# Replacements in a minibinder against a DUF1566 domain-containing protein

Target, a DUF1566 domain-containing protein from unclassified Oceanobacter: MAALLSSVAVADSDNECLSLGDLTDNDDGTVTDADAGLMWSMCPLNMTWTDGDCVGEDEDEQGYLSWSLALNYASELVLGDYSDWRLPNINELRTLVERNCSSFAINDAVIWIDTDNYVVKYWSSTTYVSSPDTARVVDFQSGGEEAVSKGEYDYTAVARAVRDID

Starting binder: RKVLRRFRRLARKARRQVYKEHGINIGGRRANERFPSLYEEFKRTGDPERMKELLVEELERMVEEIRRRQ

All structures and outcomes here are computed predictions, and none is confirmed by experiment.

## Arg8Lys

Problem: What does Arg8Lys, in the binder's first helix, do to the starting design?

Solution: It is predicted to stabilize the complex greatly, and the variant becomes the incumbent, the design to build on and beat. The starting binder cannot be placed reliably, whereas Lys8 lies against target Val10, Ala11 and Asp12 and forms a salt bridge with Asp116. Lysine's smaller charged tip may fit here better.

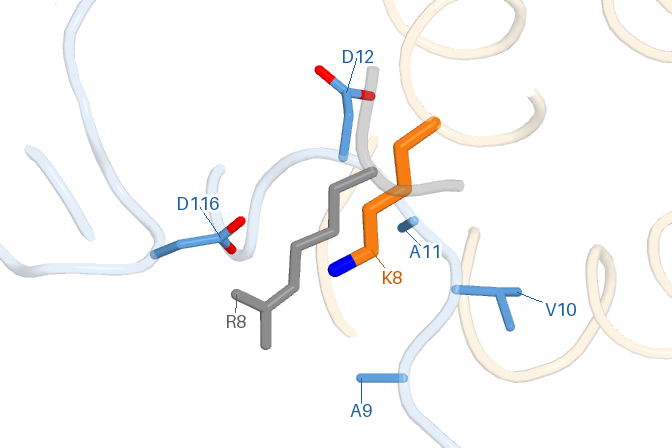
Arg8Lys (old side chain gray, new orange) with target Val10, Ala11, Asp12 and Asp116 (blue). The close-ups each come from a single predicted structure, whose polar contacts are dashed; the text follows the consensus of the predictions, so the two can differ.

## Gly27Lys/Gly28Lys/Arg30Asn

Problem: How does Gly27Lys/Gly28Lys/Arg30Asn, spanning the binder's loop and second helix, compare with the incumbent?

Solution: It is predicted to destabilize the complex severely. The glycines' backbone hydrogen bonds to target Ser13, Asn15 and Glu16 disappear, as does Arg30's salt bridge to Glu16. The binder shifts, with Lys27 meeting target Phe104 and Asp108. No single replacement can be blamed.

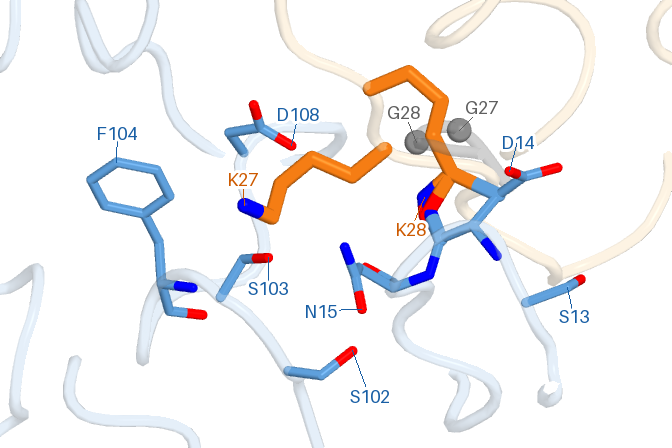
Gly27Lys/Gly28Lys with target Ser13, Asn15, Phe104 and Asp108.

## Arg30Ser

Problem: What follows from Arg30Ser alone?

Solution: Strong destabilization is predicted. Serine gives up the salt bridge to target Glu16 and hydrogen-bonds to Asp116 as the binder moves, taking its first helix off target Val10. Arginine's reach and charge probably help hold the alignment.

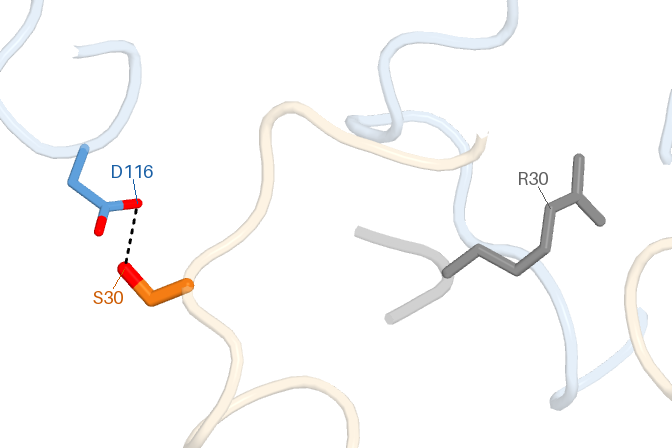
Arg30Ser with target Asp116, the old binder overlaid on the new pose.

## Lys20Tyr/Pro36Ala

Problem: How does Lys20Tyr/Pro36Ala, in the first and second helices, fare?

Solution: The pair is predicted to destabilize the complex markedly. Tyr20 still touches target Asp25 but cannot keep the salt bridge to Asp27, while Ala36 only grazes target Val10, where proline rests in the incumbent. Either loss could matter.

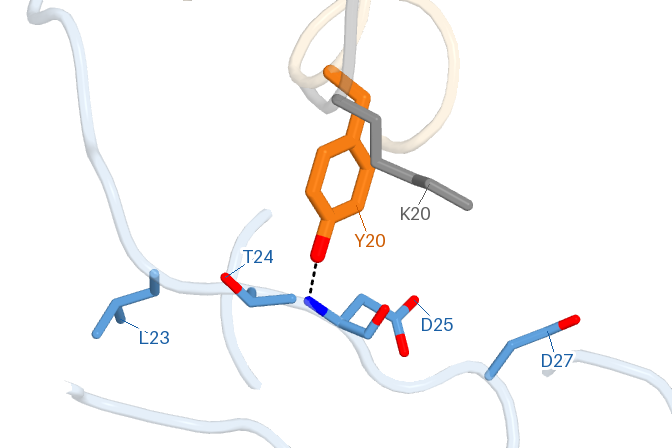
Lys20Tyr with target Asp25 and Asp27.

## Asn25Tyr

Problem: What does Asn25Tyr do in the binder's loop?

Solution: It is predicted to destabilize the complex. Tyrosine newly reaches target Glu16 and Leu20 and keeps a hydrogen bond to Asp108, but those to Asn107 and the Cys17 backbone vanish. Added bulk apparently cannot make up for asparagine's polar fit.

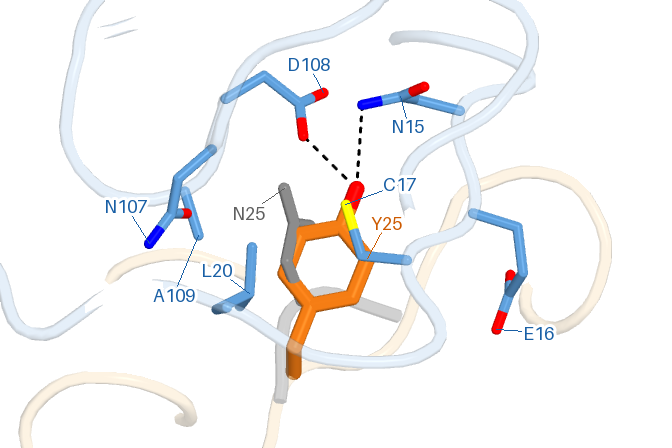
Asn25Tyr with target Cys17, Leu20, Asn107 and Asp108.

## Arg12His/Gly27Lys

Problem: What comes of Arg12His/Gly27Lys, in the first helix and loop?

Solution: A large destabilization is predicted, and the binder can no longer be placed with confidence. In the incumbent, Arg12 lies against target Asp12 and Trp112 and pairs with Asp53, while Gly27's backbone bonds to target Glu16. Shorter, mostly neutral histidine may suit this acidic patch poorly, though its effect is not isolated.

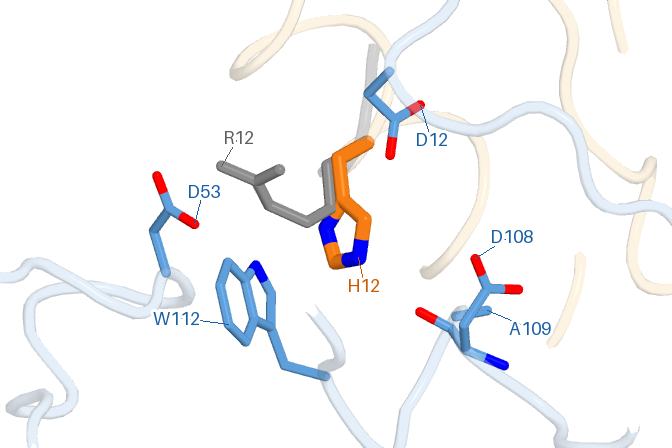
Arg12His with target Asp12, Asp53 and Trp112, the variant overlaid on the earlier pose.

## Lys2Arg/Leu10Gln

Problem: Does Lys2Arg/Leu10Gln, in the first helix, help or hurt?

Solution: It is predicted to stabilize the complex, and both replacements join the incumbent. Neither position touches the target steadily before or after. Binder Lys13 gains contact with target Gly52, but the contacts offer no clear explanation.

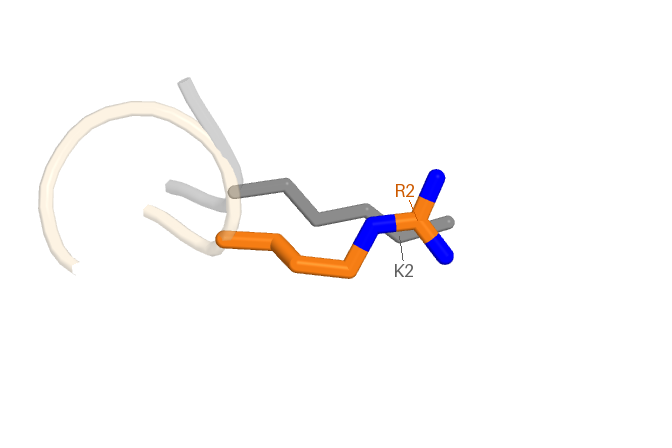
Lys2Arg, with no target residue near enough to draw.

## Arg12Lys

Problem: What is the effect of Arg12Lys, which keeps the positive charge?

Solution: It is predicted to destabilize the complex sharply. Lysine retains the salt bridge to target Asp53 and contact with Asp12 but loses Trp112. Nearby, binder Arg9 and Lys13 lose their packing against target Asp53 and Gly52, respectively. Arginine's flat guanidinium group, well suited to aromatic rings, may matter beyond its charge.

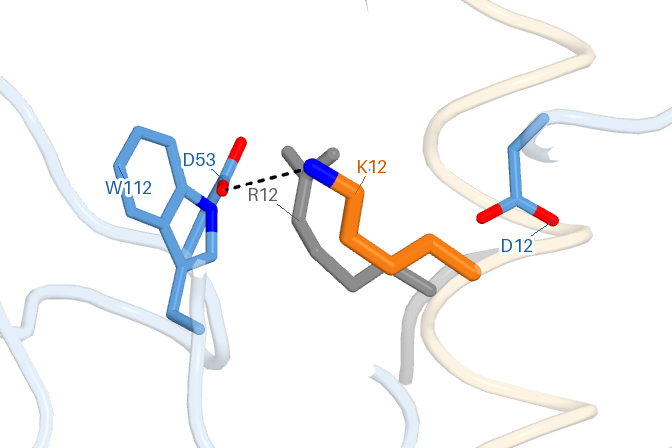
Arg12Lys with target Asp12, Asp53 and Trp112.

## Leu4Val/Arg5Phe/Ile66Phe

Problem: How does Leu4Val/Arg5Phe/Ile66Phe, in the first and third helices, compare?

Solution: This variant is predicted to stabilize the complex and becomes the incumbent. Phe66 settles against target Leu18, which isoleucine hardly reaches. Meanwhile Val4 draws back from target Val10, and Phe5 forfeits salt bridges to target Glu59 and Asp60. The new hydrophobic contact may outweigh these losses, but no variant tests it alone.

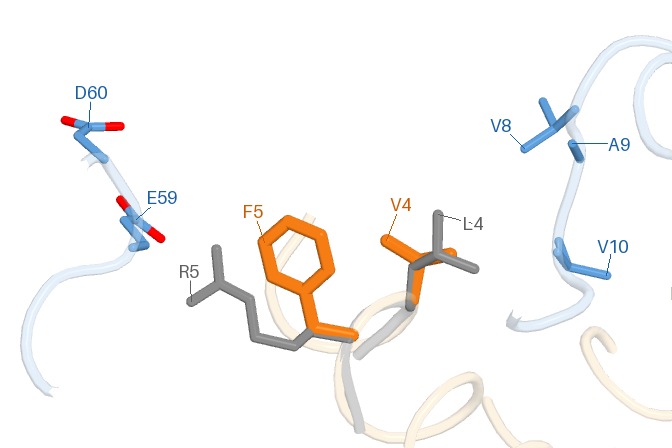
Leu4Val/Arg5Phe with target Val10, Glu59 and Asp60.

## Phe7Tyr

Problem: What happens when Phe7Tyr adds a hydroxyl in the first helix?

Solution: The complex is predicted to be strongly destabilized. The ring keeps target Val10 and adds Ala9, but binder Phe35 and Pro36 lose target Ala11 and Val10, respectively. The hydroxyl may disturb this nonpolar cluster.

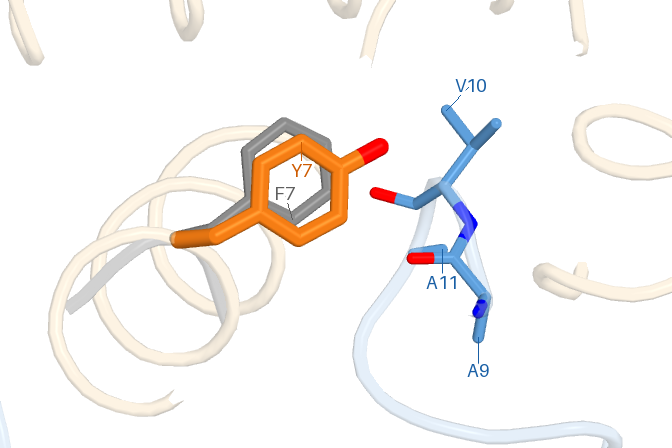
Phe7Tyr with target Ala9, Val10 and Ala11.

## Asn32Gln

Problem: What does Asn32Gln do in the second helix?

Solution: It is predicted to destabilize the complex greatly. Asparagine touches target Ala9 and hydrogen-bonds to the backbone of Val10 and Ala11. Glutamine finds no lasting contact, and the binder shifts. An extra methylene probably puts the amide out of register.

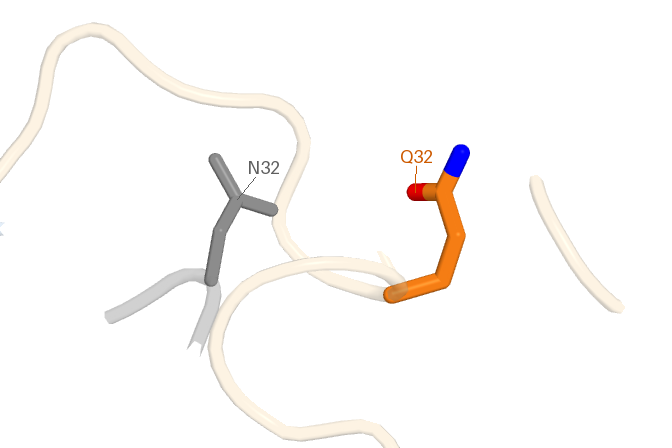
Asn32Gln, the old binder overlaid on the new pose, with no target residue near enough to draw.

## Ala11Arg

Problem: How does Ala11Arg, in the binder's first helix, fare?

Solution: Destabilization is predicted. Alanine simply touches target Asp12, whereas arginine adds a salt bridge to it and hydrogen bonds to the adjoining backbone. However, binder Lys8 and Arg12 lose their packing against that aspartate, suggesting that the newcomer crowds its neighbors.

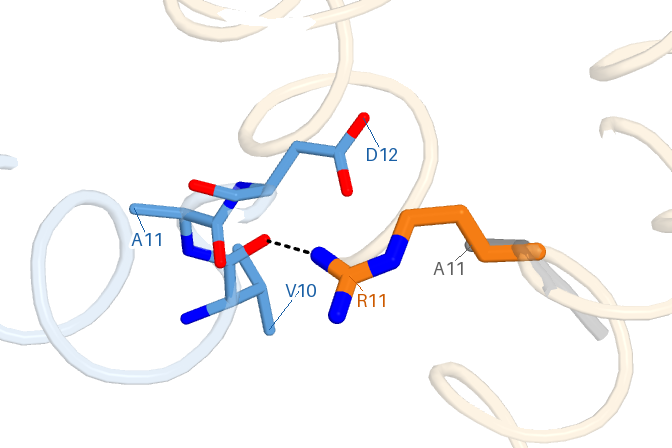
Binder Ala11Arg with target Val10, Ala11 and Asp12.

## Ala11Leu/Tyr19Met/Lys20Gly

Problem: What follows from Ala11Leu/Tyr19Met/Lys20Gly, all in the first helix?

Solution: Together they are predicted to destabilize the complex severely. The binder moves, and Leu11 lacks alanine's contact with target Asp12. Met19 merely brushes target Leu20, whereas tyrosine nestles among Gly21, Leu23, Ala109 and Val110. Gly20 drops the salt bridge to target Asp27. These effects cannot be separated here.

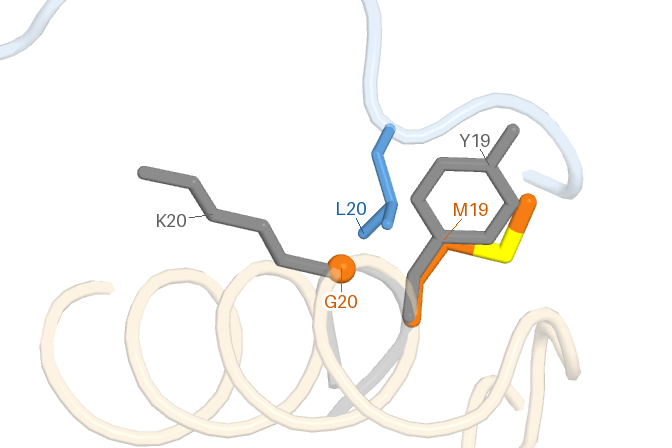
Tyr19Met/Lys20Gly with target Leu20, the old binder overlaid on the new pose.

## Arg1Lys/Lys8Arg/Asn25Asp

Problem: What does Arg1Lys/Lys8Arg/Asn25Asp do at the N-terminus, first helix and loop?

Solution: Major destabilization is predicted, with the binder docked differently. Arg8 pairs with target Asp108 instead of Asp116, and Asp25 trades asparagine's hydrogen bonds for contact with target Leu20. Binder position 1 stays uninvolved. Repulsion between the new aspartate and target Asp108 may contribute, as may undoing Arg8Lys.

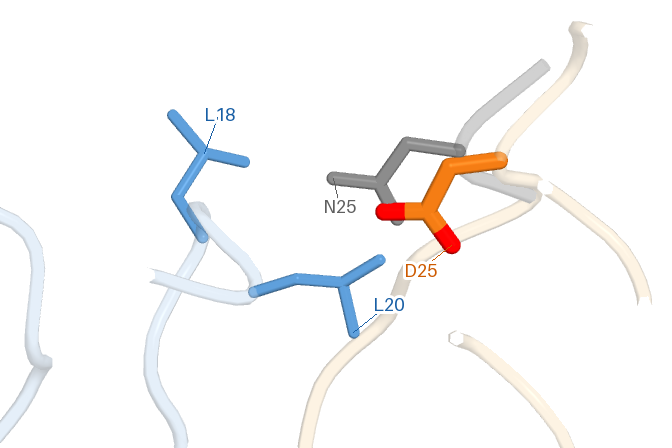
Asn25Asp with target Leu18 and Leu20, the old binder overlaid on the new pose.

## Lys8Arg/Arg9Phe/Arg30Leu

Problem: How does Lys8Arg/Arg9Phe/Arg30Leu, across the first two helices, compare?

Solution: It is predicted to destabilize the complex substantially. Arg8 keeps the salt bridge to target Asp116 but loses Val10 and Ala11. Phe9 and Leu30 touch target Asp53 and Glu16, respectively, but cannot pair with their charges as the arginines do. Each replacement plausibly contributes.

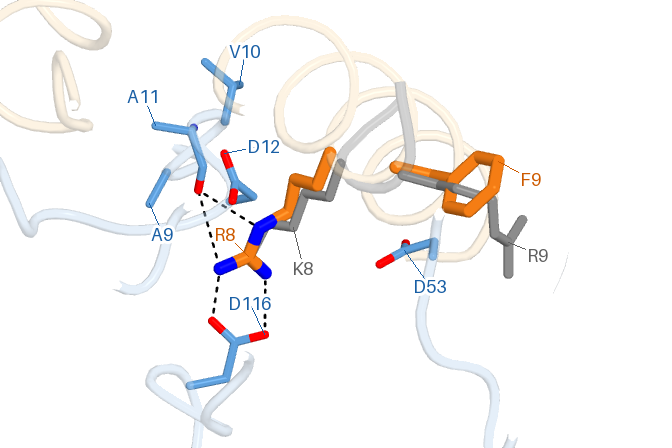
Lys8Arg/Arg9Phe with target Val10, Asp12, Asp53 and Asp116.

## Arg15Val/Lys20Gln

Problem: What comes of Arg15Val/Lys20Gln in the first helix?

Solution: The prediction is a heavily destabilized complex. Val15 exchanges salt bridges to target Asp12 and Asp108 for contact with Ala109, Gln20 loses the bridge to target Asp27, and the binder slips. Lost positive charge is a likely cause, though neither replacement is tested alone.

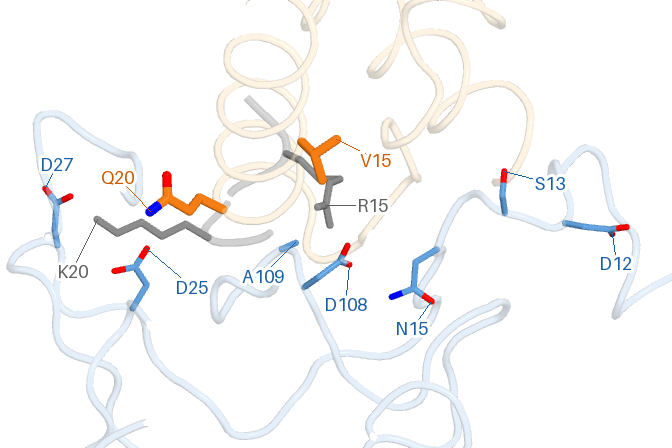
Arg15Val/Lys20Gln with target Asp12, Asp27, Asp108 and Ala109.

## Glu40Arg

Problem: Does the charge reversal Glu40Arg, in the second helix, help or hurt?

Solution: It is predicted to destabilize the complex. Neither side chain touches the target consistently, and binder Lys20 even gains contact with target Asp25, so the contacts leave this result unexplained.

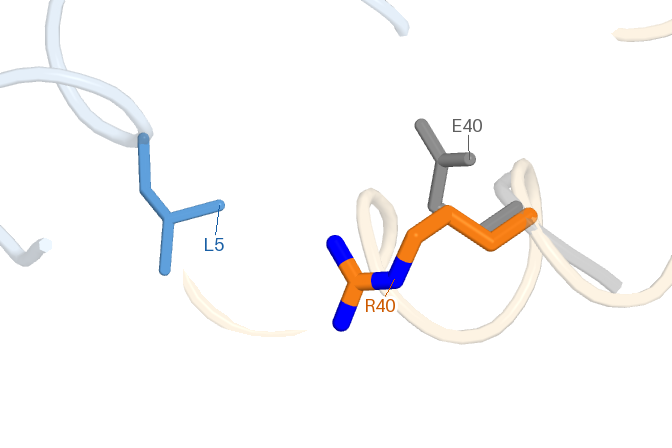
Glu40Arg with target Leu5.

## Tyr19Thr

Problem: What does Tyr19Thr do near the end of the first helix?

Solution: It is predicted to destabilize the complex strongly. Threonine keeps only target Ala109, losing Gly21, Leu23, Val110 and the hydrogen bond to Leu23's backbone. It seems too short to span this largely nonpolar patch.

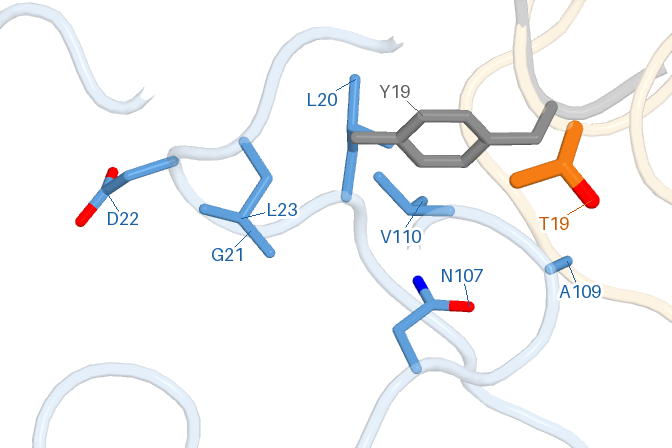
Tyr19Thr with target Gly21, Leu23, Ala109 and Val110.

## Phe35Glu

Problem: How does Phe35Glu, in the second helix, fare?

Solution: Severe destabilization is predicted. Phenylalanine rests against target Ala11, whereas glutamate only skims Ala3 as the binder shifts. A carboxylate probably suits neither this nonpolar spot nor the acidic target overall.

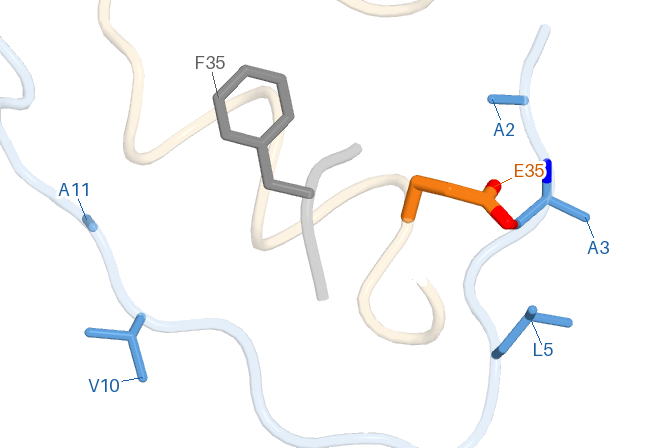
Phe35Glu with target Ala3, Val10 and Ala11.

## Lys2Arg/Leu4Val/Arg5Phe/Arg8Lys/Leu10Gln/Ile66Phe

The best design carries these replacements, which together are predicted to stabilize the complex greatly relative to the start, with a confidently modelled interface.

Final binder: RRVVFRFKRQARKARRQVYKEHGINIGGRRANERFPSLYEEFKRTGDPERMKELLVEELERMVEEFRRRQ

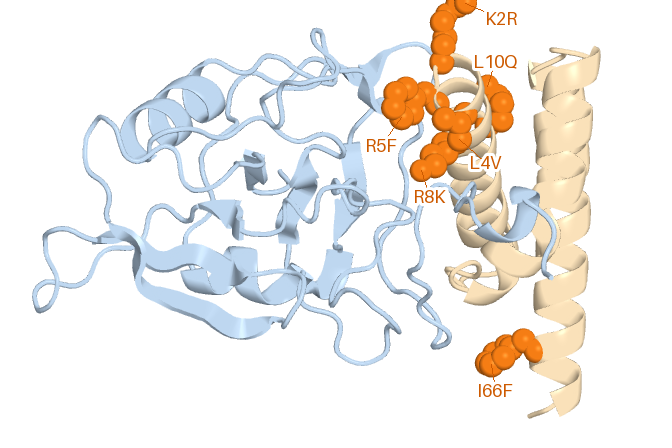
The final complex, target pale blue and binder pale orange, with side chains that differ from the start as orange spheres.

## What this target wants

The predictions favor precisely placed positive charges. Binder Lys8 pairs with target Asp116 and binder Arg12 with target Asp53, and at neither position are lysine and arginine interchangeable. Arg30 supplies a partner for target Glu16. Binder Arg9, Arg15 and Lys20 also form salt bridges, though evidence for their importance comes only from combined replacements.

They also favor aromatic packing: binder Phe7 and Phe35 against target Val10 and Ala11, Tyr19 across the patch around target Leu23, and possibly Phe66 against target Leu18. Compact residues supply hydrogen bonds, namely binder Asn25 and Asn32 and, less certainly needed, Gly27 and Gly28.

The predictions disfavor enlarging those asparagines, placing a long side chain at binder position 11, shrinking Tyr19, adding polarity at Phe7 or Phe35, and neutralizing the salt bridges above. Even against this acidic target, extra arginines at binder positions 11 and 40 are predicted to destabilize the complex.